# Fitting a nanobody to YoeB, substitution by substitution

The starting design is a nanobody (VHH) of 120 residues, and the model finds no settled way for it to sit on its target, the putative mRNA interferase YoeB from Mucilaginibacter. All structures and binding effects described here are computed, and none has been measured in a lab.

Target sequence: MEVIYRIIFYKEAQKDIEHWQKSGNKQAIKKISDIVEALQRNPYSKSPGDPEKLKYTDGYSRRIDRKNRITYEINDMAKEVIIFSMRGHYDDK

Starting nanobody: QVQLQESGGGLVQAGGSLRLSCAASGSTISDYVLGWYRQAPGKQRELVAHSLSDGRTNYADSVKGRFTISRDNAKNTVYLQMNSLKPEDTAVYYCNAFRIPPSFKQEDYWGQGTQVTVSS

Predicted structure:
Amino acid sequence: MEVIYRIIFYKEAQKDIEHWQKSGNKQAIKKISDIVEALQRNPYSKSPGDPEKLKYTDGYSRRIDRKNRITYEINDMAKEVIIFSMRGHYDDK
Amino acid sequence: QVQLQESGGGLVQAGGSLRLSCAASGSTISDYVLGWYRQAPGKQRELVAHSLSDGRTNYADSVKGRFTISRDNAKNTVYLQMNSLKPEDTAVYYCNAFRIPPSFKQEDYWGQGTQVTVSS
Repeated sequence: MEVIYRIIFYKEAQKDIEHWQKSGNKQAIKKISDIVEALQRNPYSKSPGDPEKLKYTDGYSRRIDRKNRITYEINDMAKEVIIFSMRGHYDDK
Repeated sequence: QVQLQESGGGLVQAGGSLRLSCAASGSTISDYVLGWYRQAPGKQRELVAHSLSDGRTNYADSVKGRFTISRDNAKNTVYLQMNSLKPEDTAVYYCNAFRIPPSFKQEDYWGQGTQVTVSS
């Protein structure tokens, strides 16, 4: 039985949502939606977005497109995923 | 905007039962993921149970078989039936209603909490 995680968009991620909505980039918006849905059902799933554990933090990333990733942390006890950003790069693998 | 108000907490002996209620106002709850969370002093808040909008439920391992979440969309209310209570269940219990609409403007509402104290 799948567990549902609450998704929390921190302030930078909220700004990134506005950016994507204004951009009209339907492919990126769809990819973000697919990733968010996957995180809600199982944040440890292997797809979509090629999940990677971040090297310098306790978080993870998933790829939106060639230039942009979603970064997030998982709180298993509270069943929450905190999304920090959805634009640009952070430290690579 | 949704307001949530918990009730039904109190002091109960180990092995006893309590039924928590969470009344929602301001909007209907039928499209929300509804949940009960708890937080004991000095501990991180943890999930107790979810009721999904499609009727599926999920429970923390520590409460499976003892607790039952249910919702009544007509009364705009979610419940937590707690049976076979243990001292480890002592905490403030919070009701939560959560939804991410297609606009990604998340809706995440919390009640003020109700204390449950289970004596040995």

Residues are numbered sequentially along each chain, not by an antibody scheme. Each step is compared with the parent sequence, meaning the best design up to that point.

## Step 1: I100V/Q106H

Problem: Ile100 and Gln106 lie in CDR3, the nanobody's third binding loop, and neither has a defined partner on the target. What happens when the first loses a carbon and the second becomes histidine?

Solution: Predicted binding is weaker, so the parent sequence stays. The variant has no reliable placement either, which leaves no contacts to explain the loss.

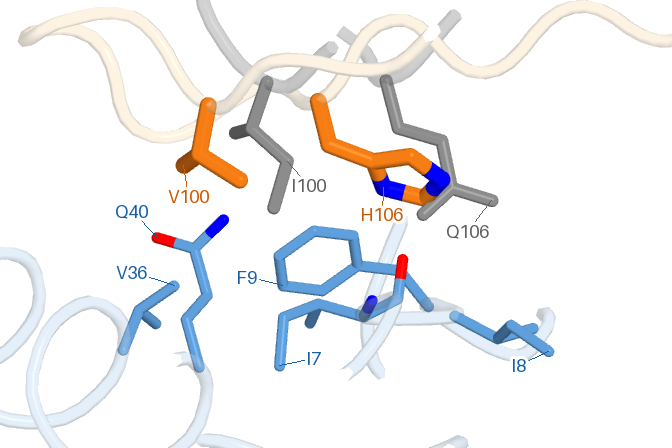
I100V/Q106H is shown with target Ile7, Ile8, Phe9, Val36 and Gln40, with old side chains in gray, new ones in orange and target residues in blue. Dashes in these pictures mark polar contacts in a single prediction; a bond that most other predictions lack is treated as absent in the text.

## Step 2: F98L

Problem: The binder's Phe98, also in CDR3, has no established contacts. Leucine keeps the position hydrophobic but removes the ring. How does that trade fare?

Solution: The predicted effect is negative, and Phe98 remains. With the complex still unsettled, the cause is unclear.

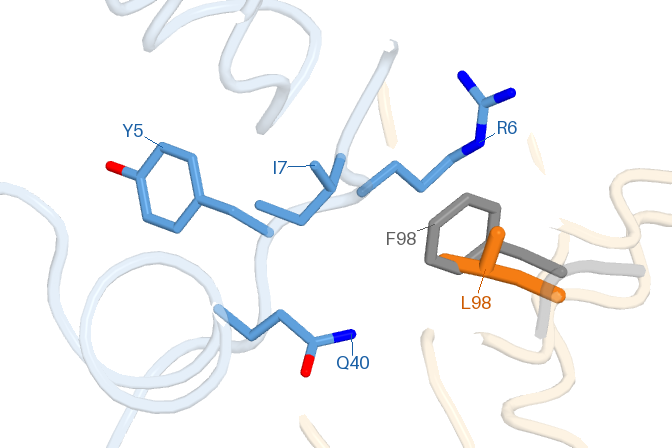
F98L appears with target Tyr5, Arg6, Ile7 and Gln40.

## Step 3: I100Y/Q106E

Problem: Binder positions 100 and 106 still lack known partners. What if one takes a bulky tyrosine and the other a negatively charged glutamate?

Solution: The pair is inferior by the score and is dropped. No dependable binding mode emerges, and the loss cannot be assigned to either substitution.

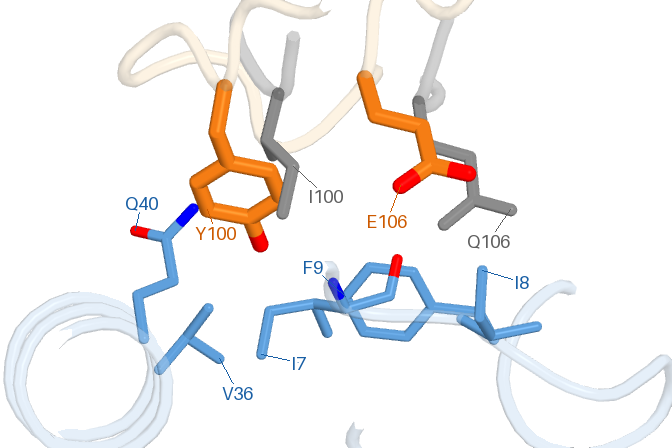
I100Y/Q106E is drawn with target Ile7, Ile8, Phe9, Val36 and Gln40.

## Step 4: F98L/Q106N

Problem: Leucine again replaces the binder's Phe98, while Gln106 shortens to asparagine. Neither original residue has a defined contact. What does the combination do?

Solution: Predicted affinity is about unchanged, and the parent sequence is retained. This variant does settle onto the target, however. Leu98 rests against target Arg6, while Asn106 lies against target Phe9 and hydrogen bonds to its backbone. Since F98L alone was unfavorable, Asn106 probably compensates, perhaps through that bond.

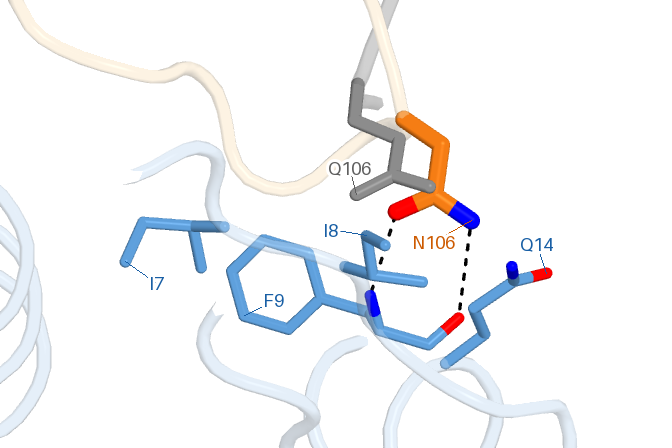
Q106N is shown with target Ile7, Ile8, Phe9 and Gln14.

## Step 5: N96D/I100V

Problem: The binder's Asn96 sits at the start of CDR3 and, like Ile100, has no assigned partner. What comes of making it acidic while trimming position 100 to valine?

Solution: Predicted affinity is lower, and neither substitution is kept. The placement is too uncertain to suggest why.

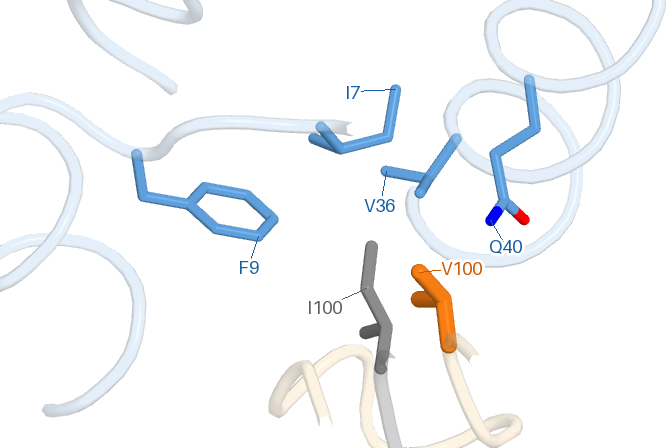
I100V appears with target Ile7, Phe9, Val36 and Gln40.

## Step 6: F98N

Problem: How does the nanobody respond when Phe98, still without a defined contact, becomes a small, polar asparagine?

Solution: Predicted binding is weaker, so the parent sequence stands. There are no trustworthy contacts to read, though both single substitutions that remove this ring have now lost ground.

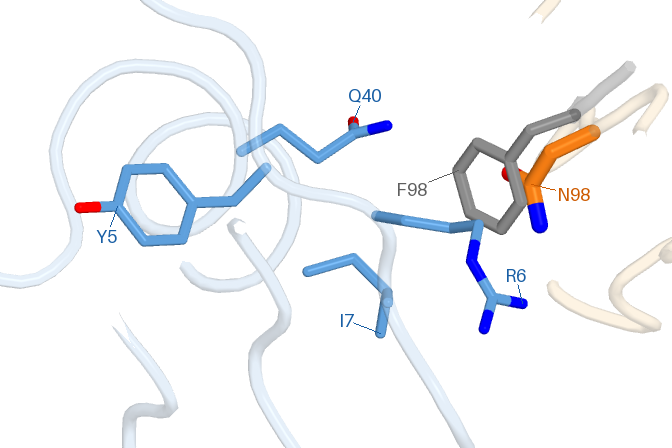
F98N is drawn with target Tyr5, Arg6, Ile7 and Gln40.

## Step 7: N96Q

Problem: Glutamine keeps the amide of the binder's Asn96, which has no known partner, and extends it by one carbon. Does the reach matter?

Solution: The predicted effect is negative, and Asn96 stays. The model again cannot place the nanobody, so the reason remains open.

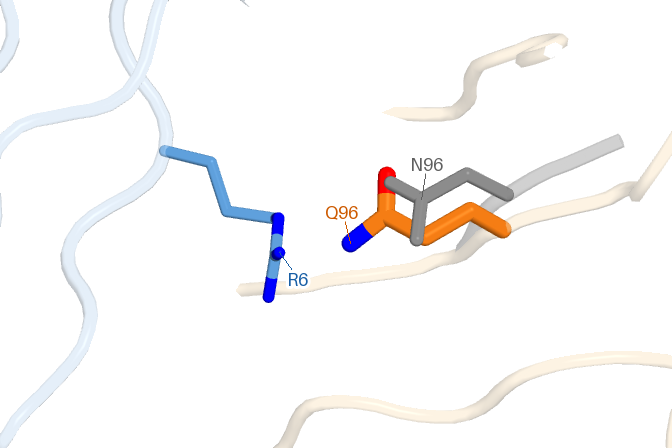
N96Q is shown with target Arg6.

## Step 8: F98Y/Q106E

Problem: The binder's Phe98 gains a hydroxyl, and Gln106 exchanges its amide for a carboxylate. Neither has defined contacts beforehand. What follows from changing their chemistry while nearly preserving their shapes?

Solution: The variant is superior by the score and becomes the parent sequence. It has a defined position, with Tyr98 lying against target Arg6 and Ile7 and hydrogen bonding to the backbone of Ile7. Glu106 touches target Phe9 and hydrogen bonds to its backbone.

These target residues belong to one strand, so CDR3 plausibly gains by gripping it at two points. A tyrosine side chain can make a hydrogen bond that phenylalanine cannot, and glutamate readily accepts one from a backbone NH. This step does not separate their contributions.

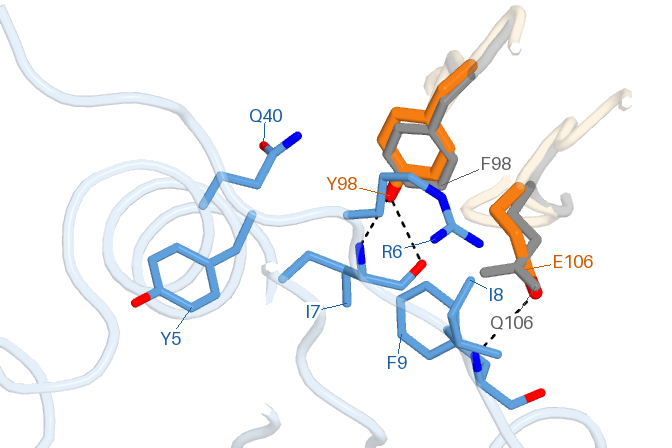
F98Y/Q106E appears with target Tyr5 through Phe9, and Gln40.

## Step 9: I100L

Problem: In the new parent sequence, the binder's Ile100 touches target Ile7. Leucine has the same atoms but branches one carbon farther from the backbone. Can the interface tell them apart?

Solution: Predicted binding is much stronger, and I100L is carried forward. Leu100 still touches target Ile7, and the contacts that change are elsewhere. Framework Tyr37 gains a hydrogen bond to target Arg6 and a contact with target Ala78, while His50 in CDR2 meets target Val3. The binder also gives up some packing: Leu47 with target Val3, Tyr98 with target Ile7, and Glu106 with target Phe9.

Leucine's shape may let the whole nanobody seat a little differently, although the local contact alone does not explain so large a gain.

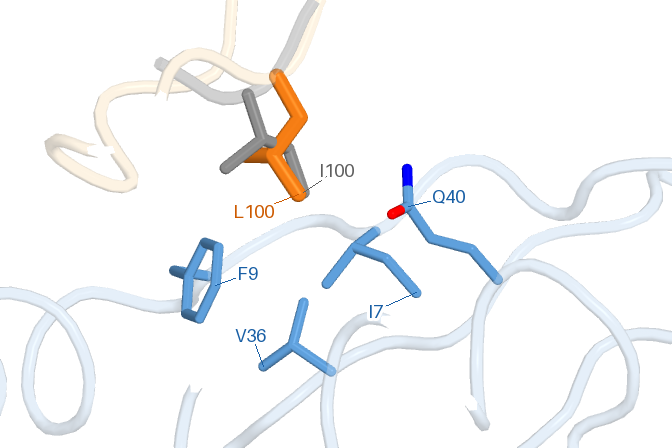
I100L is drawn with target Ile7, Phe9, Val36 and Gln40.

## Step 10: Y98L

Problem: The binder's Tyr98 leans on target Arg6 and hydrogen bonds to the backbone of target Ile7. What does leucine do in this setting?

Solution: Predicted affinity is far lower, and Tyr98 is retained. The variant loses its defined placement. Leucine offers neither a flat ring nor a hydroxyl, so it probably removes an anchor on the strand.

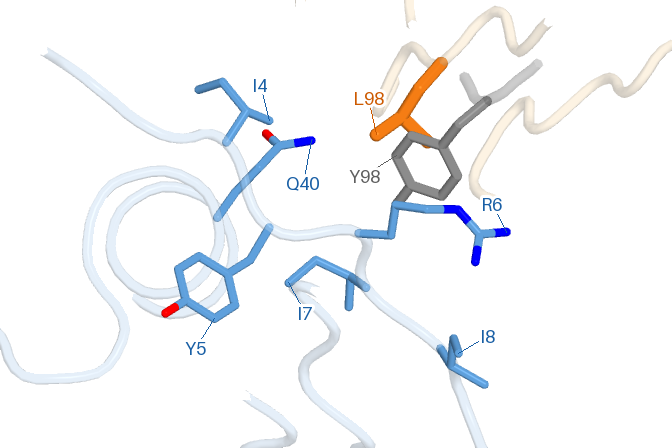
Y98L is shown with target Ile4 through Ile8, and Gln40.

## Step 11: L52I/Y98F

Problem: Leu52 in the binder's CDR2 touches target Met1 and Ile4, while Tyr98 engages target Arg6 and the Ile7 backbone. What if the leucine's branch moves and the tyrosine sheds its hydroxyl?

Solution: The predicted effect is strongly negative, and the pair is discarded. Phe98 lies against target Arg6 and Ile7 without the backbone bond, and Ile52 keeps only target Ile4. Binder Tyr37 loses its bond to target Arg6, His50 leaves target Val3, and Arg56 leaves target Met1, though framework Gln44 picks up target Met77.

The missing hydroxyl is a plausible cause, but L52I may share the responsibility.

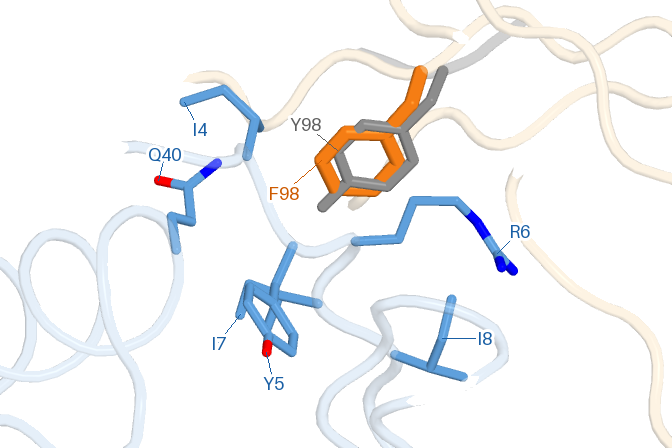
Y98F appears with target Ile4 through Ile8, and Gln40.

## Step 12: Y98V/E106I

Problem: The binder's Tyr98 and Glu106 hydrogen bond to the target backbone at Ile7 and Phe9, and touch target Arg6 and Ile8, respectively. How do two branched hydrophobic residues compare?

Solution: They are far inferior by the score, and the parent sequence holds. No reliable arrangement remains, likely because neither new side chain can hydrogen bond to the strand.

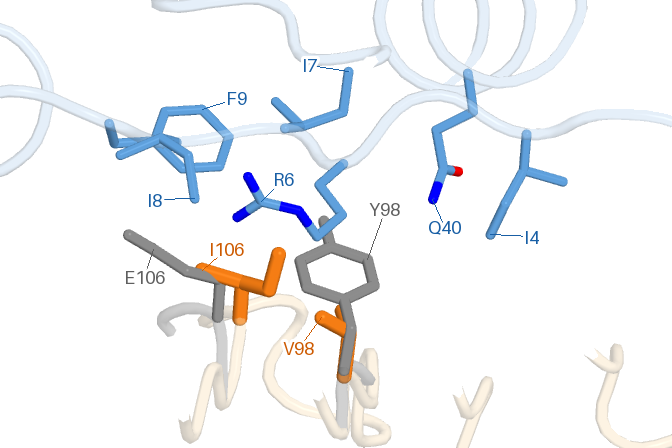
Y98V/E106I is laid onto the parent sequence's pose, with target Ile4, Arg6, Ile7, Ile8, Phe9 and Gln40.

## Step 13: L100F/D108T

Problem: In the binder's CDR3, Leu100 contacts target Ile7, while Asp108 touches target Arg6 and Ile8 and forms a salt bridge with the arginine. What results from enlarging the first and neutralizing the second?

Solution: Predicted binding is much weaker, so both substitutions are rejected. The nanobody no longer has a clear position. Threonine cannot form the salt bridge, and phenylalanine may crowd the space that leucine fits. Either could account for the loss.

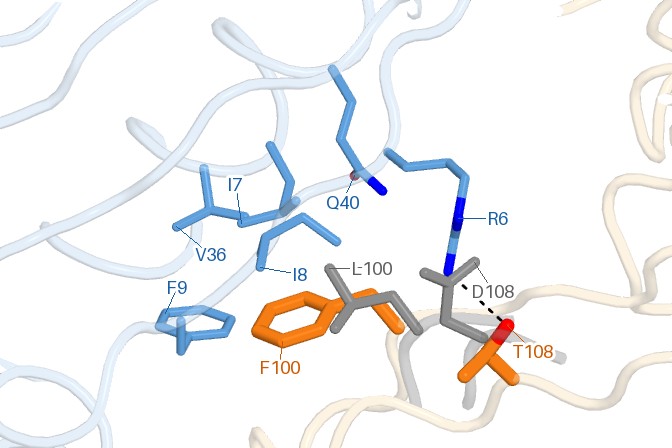
L100F/D108T is drawn with target Arg6 through Phe9, Val36 and Gln40.

## Step 14: L100N

Problem: Asparagine resembles leucine in outline but ends in a polar amide. How does it serve at binder position 100, where leucine meets target Ile7?

Solution: Predicted affinity is far lower, and Leu100 stays. The model cannot settle this variant on the target. An amide beside a hydrophobic side chain would probably give up its bonds to water and receive little in return.

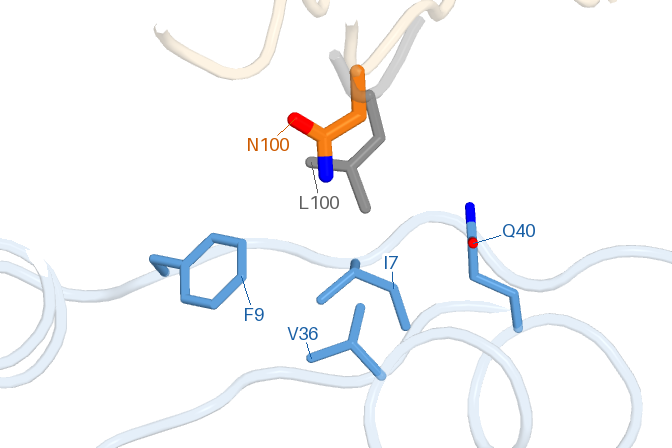
L100N is laid onto the parent sequence's pose, with target Ile7, Phe9, Val36 and Gln40.

## Step 15: N58R/D108E

Problem: Asn58 in the binder's CDR2 hydrogen bonds to the backbone of target Glu2 and touches target Val3. Asp108 pairs with target Arg6 and touches target Ile8. What happens when both grow longer, with position 58 turning positive and position 108 staying negative?

Solution: The predicted effect is large and negative, leaving the parent sequence in place. The variant has no dependable binding mode. Its charges look compatible with target Glu2 and Arg6, so the extra length may be the trouble, at one position or both.

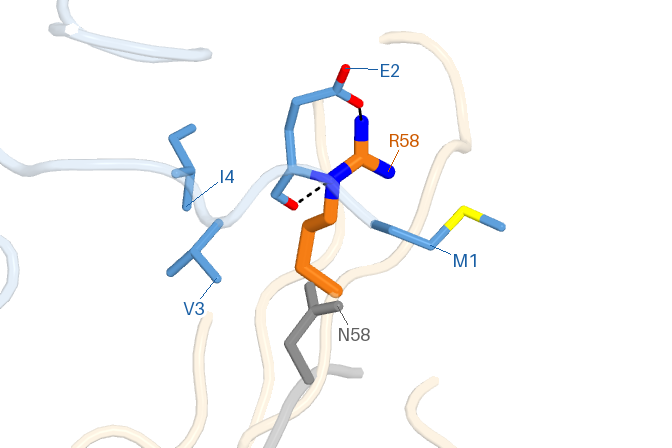
N58R is shown with target Met1, Glu2, Val3 and Ile4.

## Step 16: V33F/R56V

Problem: Val33 in the binder's CDR1 makes no consistent contact, and Arg56 in CDR2 touches target Met1. What comes of adding a ring to the first and shrinking the second to valine?

Solution: Predicted binding is weaker, and the pair is not adopted. Phe33 reaches target Ile4, Val56 still touches target Met1, and Tyr98 regains its packing with target Ile7. These contacts do not explain the decline, a reminder that touching more of the target need not help.

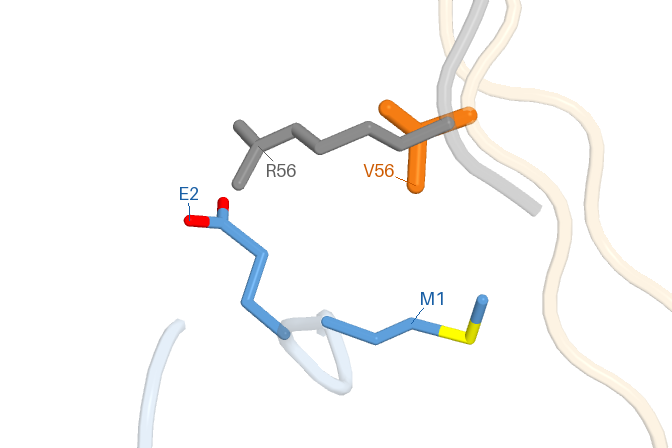
R56V appears with target Met1 and Glu2.

## What this target wants from a binder

The best design comes from step 9 and carries F98Y/I100L/Q106E. Its predicted binding is far stronger than that of the starting design, and its interface is modelled with confidence.

Final nanobody: QVQLQESGGGLVQAGGSLRLSCAASGSTISDYVLGWYRQAPGKQRELVAHSLSDGRTNYADSVKGRFTISRDNAKNTVYLQMNSLKPEDTAVYYCNAYRLPPSFKEEDYWGQGTQVTVSS

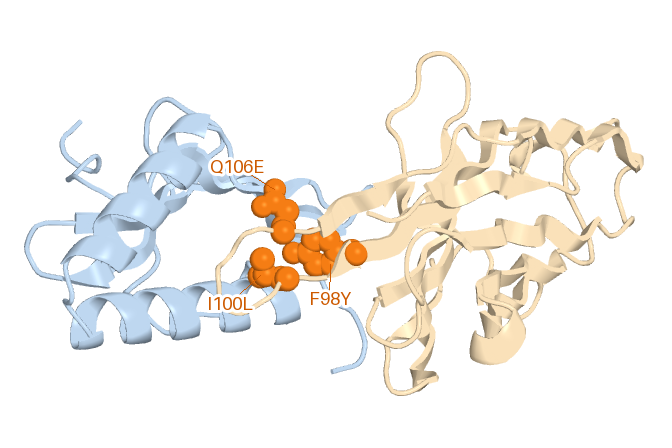
The whole final complex is shown with the target in pale blue, the binder in pale orange and the F98Y/I100L/Q106E side chains as orange spheres.

The predictions favor a CDR3 that holds the target strand from Arg6 to Phe9. The clearest preferences are tyrosine at binder position 98, offering a ring for target Arg6 and a hydrogen bond to the Ile7 backbone, and leucine at position 100, against target Ile7. Glu106 bonds to the target's Phe9 backbone, and the short, acidic Asp108 pairs with target Arg6, though these two positions were only changed alongside others.

Unchanged residues complete the modelled interface. The binder's aromatic Phe104 nestles among target Phe9, Ile17, Ile32, Ser33 and Val36, and the backbone of Ser103 bonds to target Gln21. In CDR2, His50, Leu52, Arg56 and Asn58 cover target Met1 through Ile4. Framework Tyr37 and Trp110 also engage target Arg6, while Tyr37, Glu46 and Leu47 meet the target from Met77 to Lys79.

The predictions disfavor an aliphatic residue in place of the binder's Tyr98, and either isoleucine or polar asparagine in place of Leu100. With less certainty, they also argue against making position 106 hydrophobic, neutralizing or lengthening Asp108, and altering the CDR2 contacts. Overall, they favor hydrogen bonds to the target's backbone, supported by hydrophobic side chains of closely matched shape.